# Editing a nanobody against ribonuclease VapC

The target is bacterial ribonuclease VapC.

Target sequence: MRVFLDTNVLVAAFATRGLCADVLRDVLAEHELVVGEVVLAELGRALTRRLRLPETAVEEILEFLREHEVVPKPKEPASLPVRDLADRWILASALAARANVLITGDRDLLDIAAPAPLRILDPRAFWELARRRR

Starting nanobody, numbered sequentially along the chain: QVQLVESGGGLVQVGGSLRLSCVVSGSKFRLYFMGWYRQAPGKRREMVADIIVSISPHYAGSVKGRFTISRDNAKKTSYLQMNNVKPEDTGVYYCRLVPRSGYWGQGTQVTVSS

In silico complex, binder last:
């Protein structure tokens, strides 16, 4: 599957061992990671400012992610009635990437998952599916 | 063409140590995500350890505290240090490089004997 991870899932994956790190490992091993420029920009800022990672570590993470398919920022945000503009850009990026799955912890995105052309799952839901396939 | 070659396997006594190496050759690539997997006869290949860019190494519960994964990007090599080995550690050990569709080595046999 083509899997798009939102920014906060990636931040959590690089911050500590846990569910999001396990999800990232499974996506990298068993699926196709697709990434948006919007997400990379947000991630770079979060890794630097929130996690206070050294500049060299941030650069390595971003360089690694850029080895995967990276879609440019879409011309328009998603037209869905979501108040948070950032969520609309994430959704638009996942759609532009032709992602089969968007993984997010954001309730606003999860709440609009029905009848979307892609699956919107939280990290726990995706991980439970991955375990059953093993 | 990317090739992964494992070495360092062999016979080891219970409680002993081995160090496995995986040399990666071929086209340009970076060792940002390296993993070690193992397969016992009649079982599925299972993850043993992996190391991803700037993330603490991750281990299967059965090997945590006994095995250590590392990488040397200059030598294009990943290592698996196996300490205090147990009979259940017997199997074929594979390294994996995980950009895109992933690459696998041919494997190296580890046999733990009493």
């Amino acid at each position: 599957m083509r899997v798009f991870l939102d920014t906060n899932v990636l931040v959590a994956a690089f911050a500590t061992r846990g569910l999001c790190a396990d999800v990232l490992r499974d996506v990298l091993a068993e699926h196709e990671l697709v990434v948006g420029e919007v997400v990379l920009a947000e991630l770079g800022r979060a890794l630097t400012r929130r996690l206070r990672l050294p500049e060299t570590a941030v650069e390595e993470i971003l360089e690694f992610l850029r080895e995967h398919e990276v879609v440019p920022k879409p011309k328009e945000p998603a037209s869905l009635p979501v108040r948070d503009l950032a969520d609309r850009w994430i959704l638009a990026s996942a759609l532009a990437a032709r992602a089969n799955v968007l993984i997010t912890g954001d309730r606003d995105l999860l709440d609009i998952a029905a009848p979307a052309p892609l699956r919107i799952l939280d990290p726990r839901a995706f991980w439970e599916l991955a375990r059953r396939r093993r | 063409q990317v090739q992964l070659v494992e070495s360092g396997g062999g016979l080891v006594q219970v409680g002993g140590s081995l160090r496995l190496s995986c040399v990666v050759s071929g086209s340009k690539f970076r060792l940002y995500f390296m993993g070690w997997y193992r397969q016992a006869p009649g079982k599925r290949r299972e993850m043993v350890a992996d190391i991803i860019v700037s993330i603490s190494p991750h281990y299967a519960g059965s090997v945590k505290g006994r095995f250590t994964i590392s990488r040397d990007n200059a030598k294009k090599t990943s290592y698996l240090q196996m300490n205090n080995v147990k009979p259940e550690d017997t199997g074929v050990y594979y390294c994996r490089l995980v950009p895109r569709s992933g690459y696998w080595g041919q494997g190296t046999q580890v046999t733990v004997s009493s």

All structures and binding outcomes here are computed predictions, and none has been tested by experiment.

## Design 1: R to G at position 30, V to I at position 98

After these edits, the binder is predicted to bind more loosely. In the starting sequence, its CDR1 residue R30 forms a salt bridge with target E63, and its CDR3 residue V98 rests against target L28. Glycine removes the charge, while isoleucine adds bulk. The edited binder has no reliable pose, so we cannot tell which matters. The starting sequence remains the parent sequence.

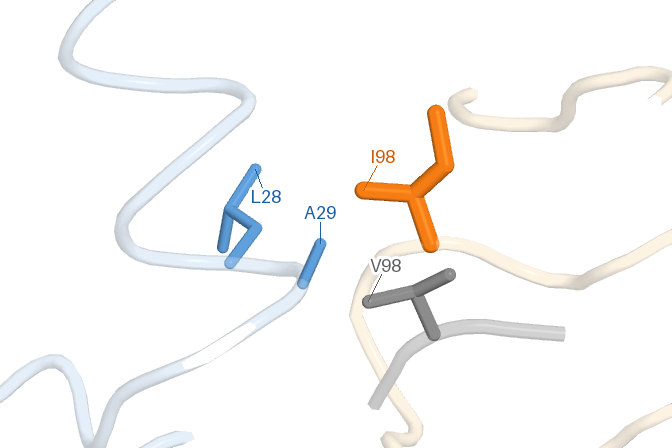
V to I at position 98 near target L28 and A29, with the old side chain gray, the new one orange and target residues blue. Only one of the repeated predictions is pictured each time, with dashes for its possible hydrogen bonds; only those that persist from model to model count as bonds in the text.

## Design 2: R to S at position 30, I to G at position 55

Relative to the parent sequence, these edits greatly weaken the predicted association. Serine cannot replace the binder's salt bridge to target E63, and glycine removes the CDR2 side chain that lies against target F14. Either loss could contribute, but the model finds no dependable pose to examine.

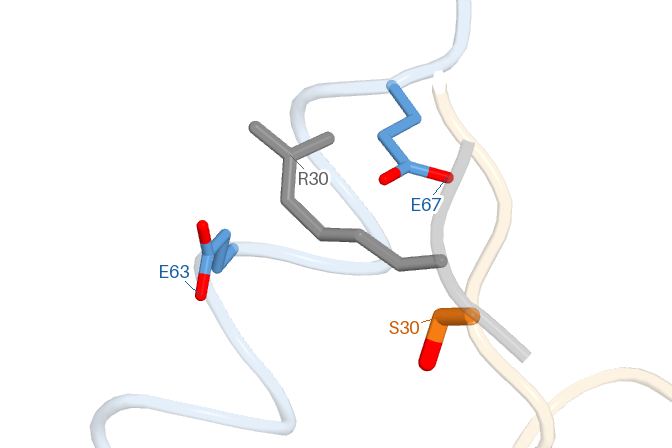
R to S at position 30, laid onto the earlier design's pose, with target E63 and E67.

## Design 3: S to P at position 54, R to F at position 100

This pair sharply lowers predicted affinity. Binder S54 sits against target I61, whereas binder R100, in CDR3, has no consistent partner. Proline restricts the backbone and might distort CDR2, but without a trustworthy pose this remains conjecture.

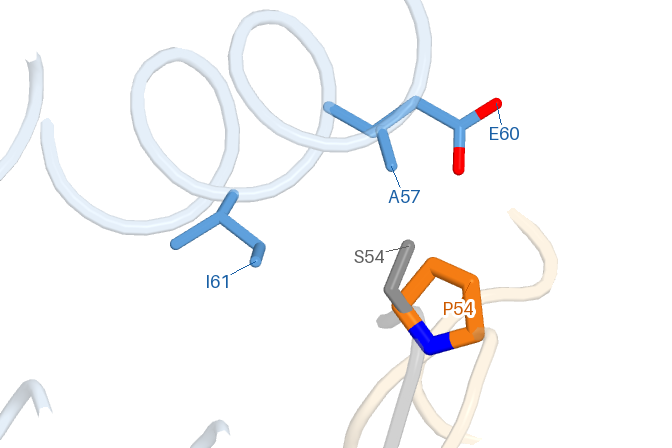
S to P at position 54, with target A57, E60 and I61.

## Design 4: Y to A at position 32, F to S at position 33

With both edits, the binder is expected to bind more loosely. In the parent sequence, binder Y32 hydrogen-bonds to target E63 and lies across E63, F64 and E67. Binder F33 covers target R25, L28 and F64. Removing both CDR1 rings plausibly leaves these helical surfaces poorly covered, though the new pose is too uncertain to confirm it.

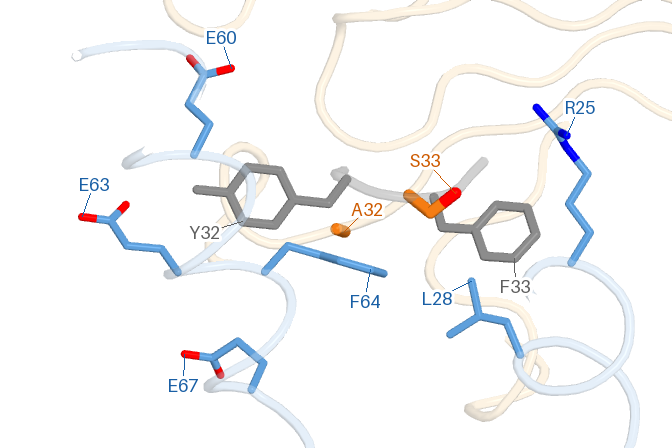
Y to A at position 32 and F to S at position 33, with target R25, L28, E60, E63, F64 and E67.

## Design 5: P to Y at position 57, P to T at position 99

Compared with the parent sequence, these edits greatly strengthen the predicted association. Their own contacts explain little: binder position 57, in CDR2, goes from grazing target R17 to grazing R17 and R25, and position 99, in CDR3, still only brushes target E67.

Elsewhere, binder I52 now reaches target F14, and binder S56 hydrogen-bonds to target R25 through both backbone and side chain, although binder R30 loses its salt bridge. Replacing the prolines may let the loops settle differently, but neither edit can be credited alone. This design becomes the parent sequence.

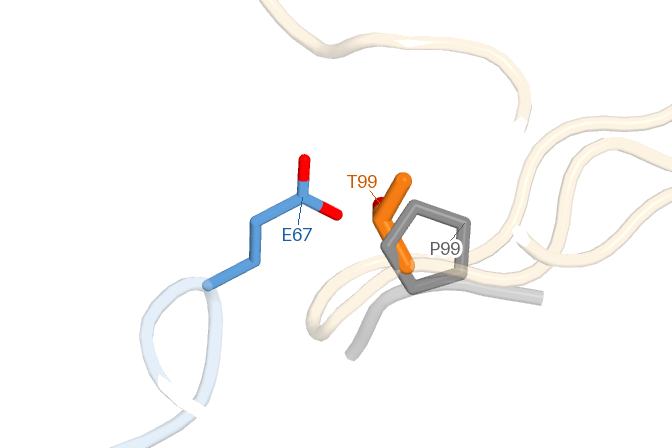
P to T at position 99, with target E67.

## Design 6: F to W at position 33, V to T at position 53

These edits reduce predicted affinity severely. Binder F33 lies against target L28 and F64, whereas tryptophan meets R25, L28 and A29. Binder V53 touches target E60, I61 and F64, and threonine exchanges F64 for F14. Both positions thus leave F64, and binder Y32 loses its hydrogen bond to target E63. A larger ring and a more polar neighbor may together fit this greasy patch poorly.

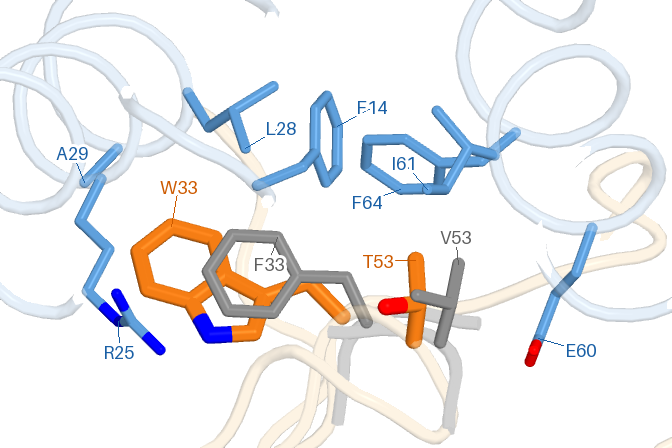
V to T at position 53 and F to W at position 33, with target F14, R25, L28, A29, E60, I61 and F64.

## Design 7: Y to M at position 32, H to W at position 58

After these edits, the binder is predicted to bind far more loosely. Methionine at 32 touches target E60, I61 and F64 but lacks tyrosine's hydrogen bond to E63. In CDR2, binder H58 lies against target R25, while tryptophan meets R17 instead. The whole pose shifts, pulling binder I52 and V53 off target F64, so the cost may come from displacing the interface.

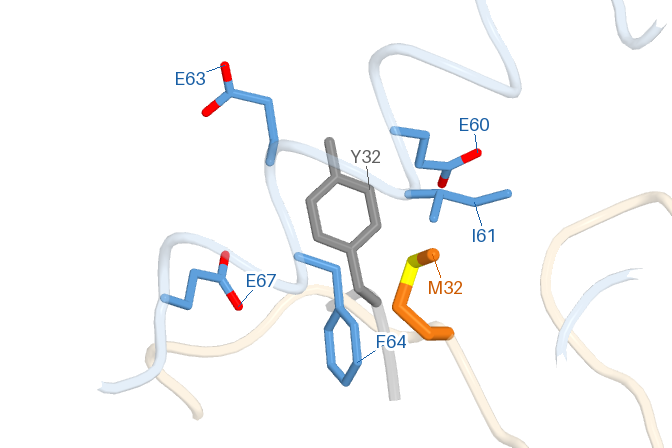
Y to M at position 32, with target E60, I61, E63, F64 and E67.

## Design 8: Y to K at position 32, S to V at position 56

Relative to the parent sequence, this pair weakens the predicted association. Lysine at 32 suits the acidic helix, replacing tyrosine's hydrogen bond with salt bridges to target E63 and E67 while still touching F64. Valine at 56 meets target F14 but gives up serine's hydrogen bonds to R25. Binder I52 also leaves target F14. The new charge pairs apparently do not offset the losses.

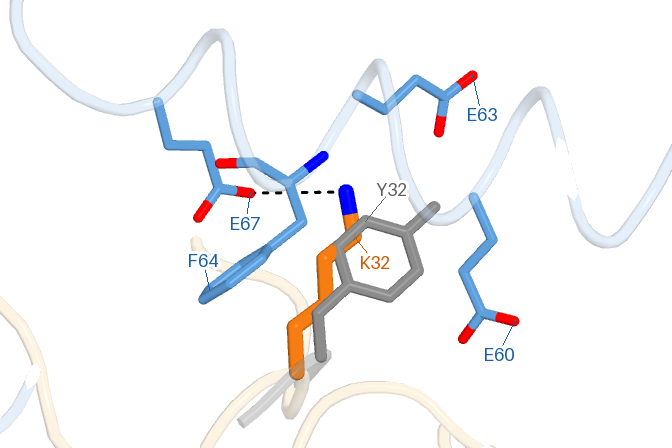
Y to K at position 32, with target E60, E63, F64 and E67.

## Design 9: Y to L at position 32, R to N at position 100

Predicted affinity falls steeply with these edits. Leucine at 32 keeps the contact with target F64 but loses those with E60 and E63. In this parent sequence, binder R100 forms salt bridges with target E32 and E69, whereas asparagine only skims the nearby surface. Both positions lose polar partners, and this design alone cannot apportion the cost.

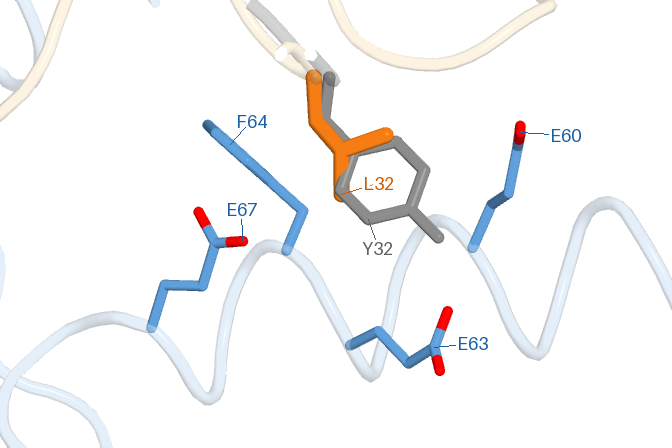
Y to L at position 32, with target E60, E63, F64 and E67.

## Design 10: F to Y at position 29, R to N at position 100

With these edits, the binder is expected to bind about as before. Either ring at CDR1 position 29 rests against target E67, and asparagine at 100 again gives up the salt bridges. Those bridges therefore seem dispensable, pointing to leucine at 32 as the likelier problem in design 9, unless tyrosine at 29 compensates here. The parent sequence stays.

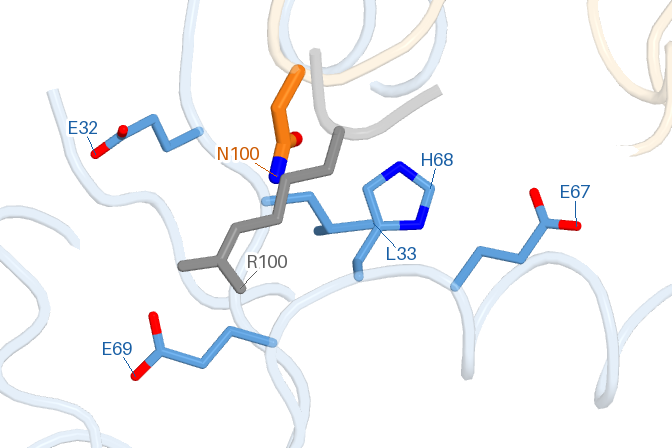
R to N at position 100, with target E32, L33, E67, H68 and E69.

## Design 11: I to F at position 52

Against the parent sequence, this edit greatly weakens the predicted association. Binder I52 fits among target F14, R25 and F64, and phenylalanine keeps only F14 and F64. Its neighbors suffer too: binder V53 leaves target F64, I55 leaves target F14, and S56 loses its backbone hydrogen bond to target R25. The rigid ring is probably too bulky for this spot.

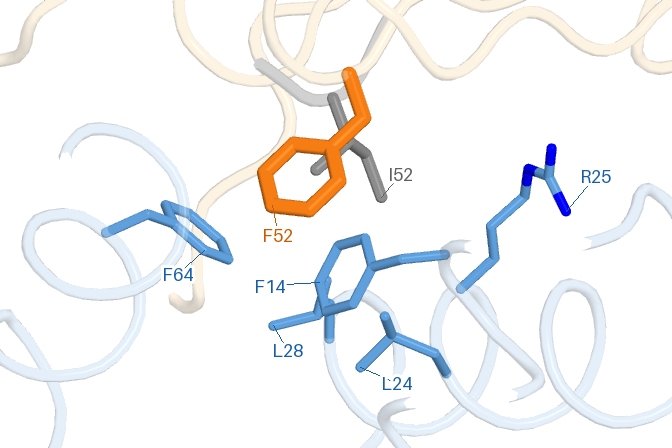
I to F at position 52, with target F14, L24, R25, L28 and F64.

## Design 12: Y to A at position 32

This edit leaves predicted affinity essentially as it is, and the parent sequence stays. Alanine touches only target F64, giving up E60 and the hydrogen bond to E63. Meanwhile, binder R30 regains its salt bridge to target E63, and binder V98 meets target A29.

Tyrosine is thus replaceable here, which casts suspicion on serine at 33 in design 4, although that had a different parent. Leucine at 32 loses the same partners as alanine, so those losses do not explain design 9.

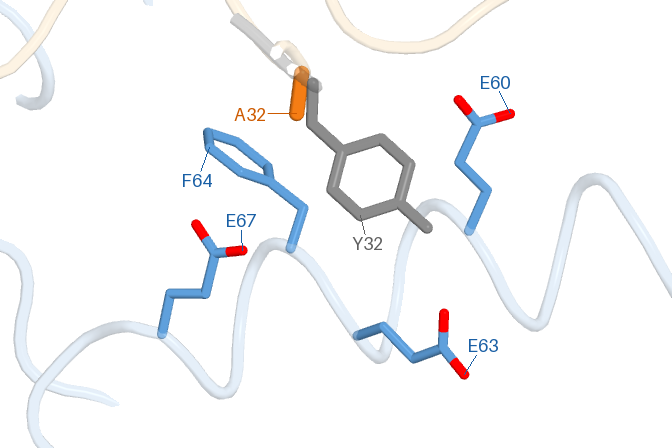
Y to A at position 32, with target E60, E63, F64 and E67.

## Design 13: I to L at position 52

After this edit, the binder is predicted to bind more tightly. Leucine keeps isoleucine's contacts with target F14, R25 and F64 and also reaches L24 and L28. The two side chains are the same size, but leucine branches farther from the backbone, which may let it fill this hydrophobic hollow without the crowding inferred for phenylalanine. This design becomes the parent sequence.

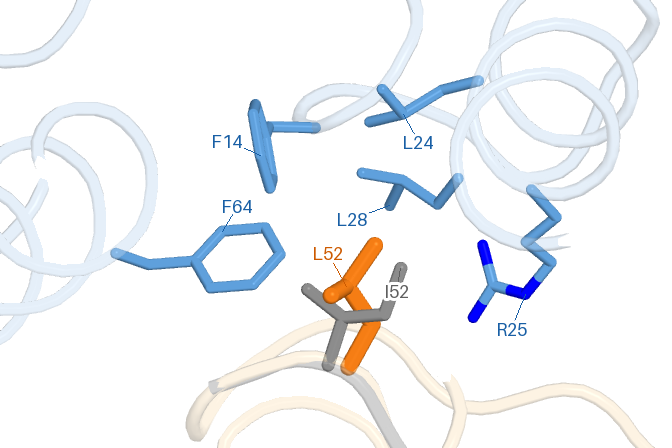
I to L at position 52, with target F14, L24, R25, L28 and F64.

## Design 14: D to L at position 50, L to I at position 52

Relative to the parent sequence, these edits greatly weaken the predicted association, and no credible pose emerges. Binder D50, in CDR2, forms a salt bridge with target R25, which leucine cannot do. Isoleucine at 52 simply undoes the previous edit. Since design 5 holds a pose with I52 and otherwise differs only at 50, replacing the aspartate is the likely cause of the lost pose.

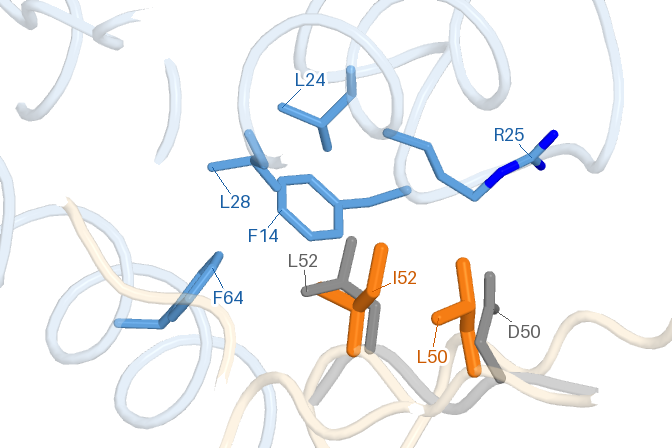
L to I at position 52 and D to L at position 50, with target F14, L24, R25, L28 and F64.

## Design 15: Y to W at position 32, H to R at position 58

This pair improves predicted affinity. Tryptophan at 32 spreads across target E60, E63, F64 and E67, hydrogen-bonding to E67 where tyrosine bonded to E63. Binder H58 only grazes target D22 and R25, whereas arginine forms a salt bridge with D22 and lies against R25 despite their like charges. Either edit could supply the gain, and both enter the parent sequence.

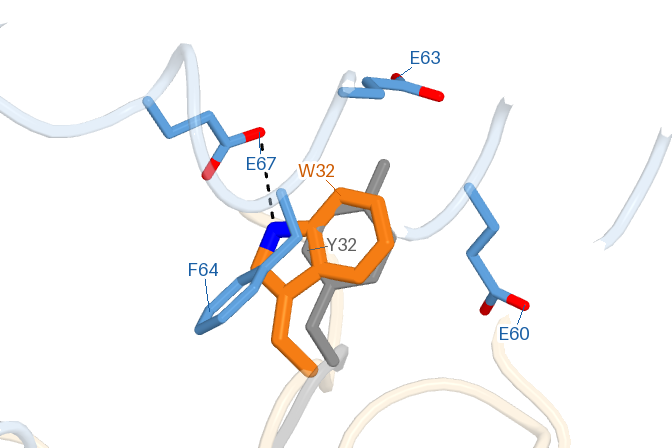
Y to W at position 32, with target E60, E63, F64 and E67.

## Design 16: R to I at position 30, D to N at position 50

After these edits, the binder is expected to bind more loosely. Binder R30 now pairs with target E60 and E63, while isoleucine merely brushes E63 and E67. Asparagine at 50 reduces the salt bridge with target R25 to a hydrogen bond, and binder I55 leaves target F14. Lost charge pairing is a plausible cause, though the edits cannot be separated.

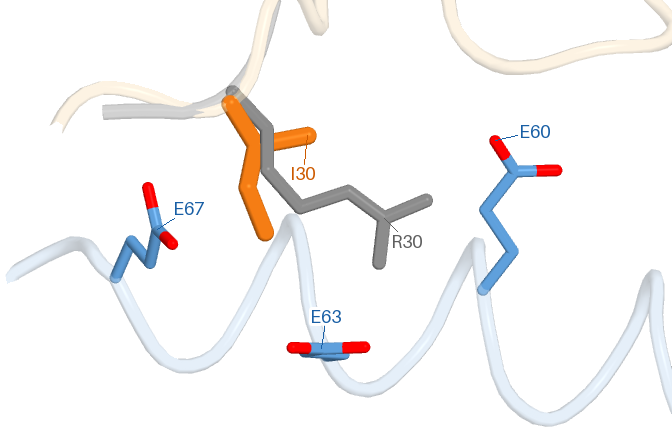
R to I at position 30, with target E60, E63 and E67.

## What the predictions favor for VapC

Design 15 is the best overall, with a confidently modelled interface and much stronger predicted binding than the start. It carries W32, L52, Y57, R58 and T99.

Final sequence: QVQLVESGGGLVQVGGSLRLSCVVSGSKFRLWFMGWYRQAPGKRREMVADILVSISYRYAGSVKGRFTISRDNAKKTSYLQMNNVKPEDTGVYYCRLVTRSGYWGQGTQVTVSS

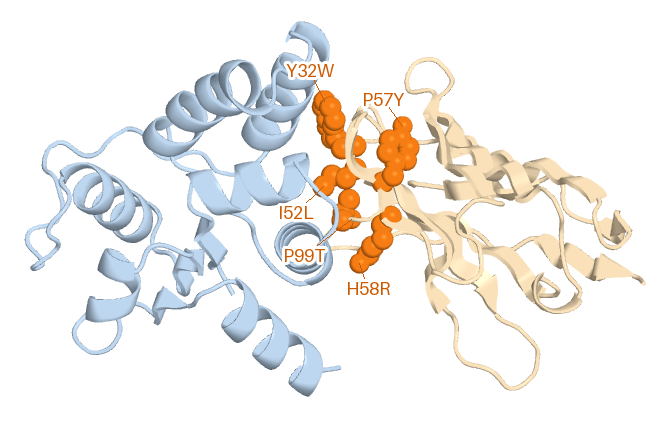
The whole final complex, with the target pale blue, the binder pale orange and side chains that differ from the start as orange spheres.

The predictions favor well-fitted nonpolar side chains on the patch formed by target F14, L24, L28, I61 and F64. Binder F33, L52, V53 and I55 supply them. The clearest evidence is at 52, where leucine outperforms isoleucine and phenylalanine does much worse.

Around this patch, they favor complementary polar groups. Target R25 is met by binder D50 and S56, and target D22 by binder R58. The helix bearing target E60, E63 and E67 accommodates binder R30 and W32, although the R30 salt bridge and a ring at 32 each appear dispensable in some designs. Tyrosine at 57 and threonine at 99 are favored as a pair over prolines, while the charge at 100 seems optional.

Above all, the predictions argue against crowding position 52 or making position 50 hydrophobic. With less certainty, because these edits come in pairs, they also discourage replacing binder F33, V53, I55 or S56, placing proline at 54, leucine or methionine at 32, or tryptophan at 58.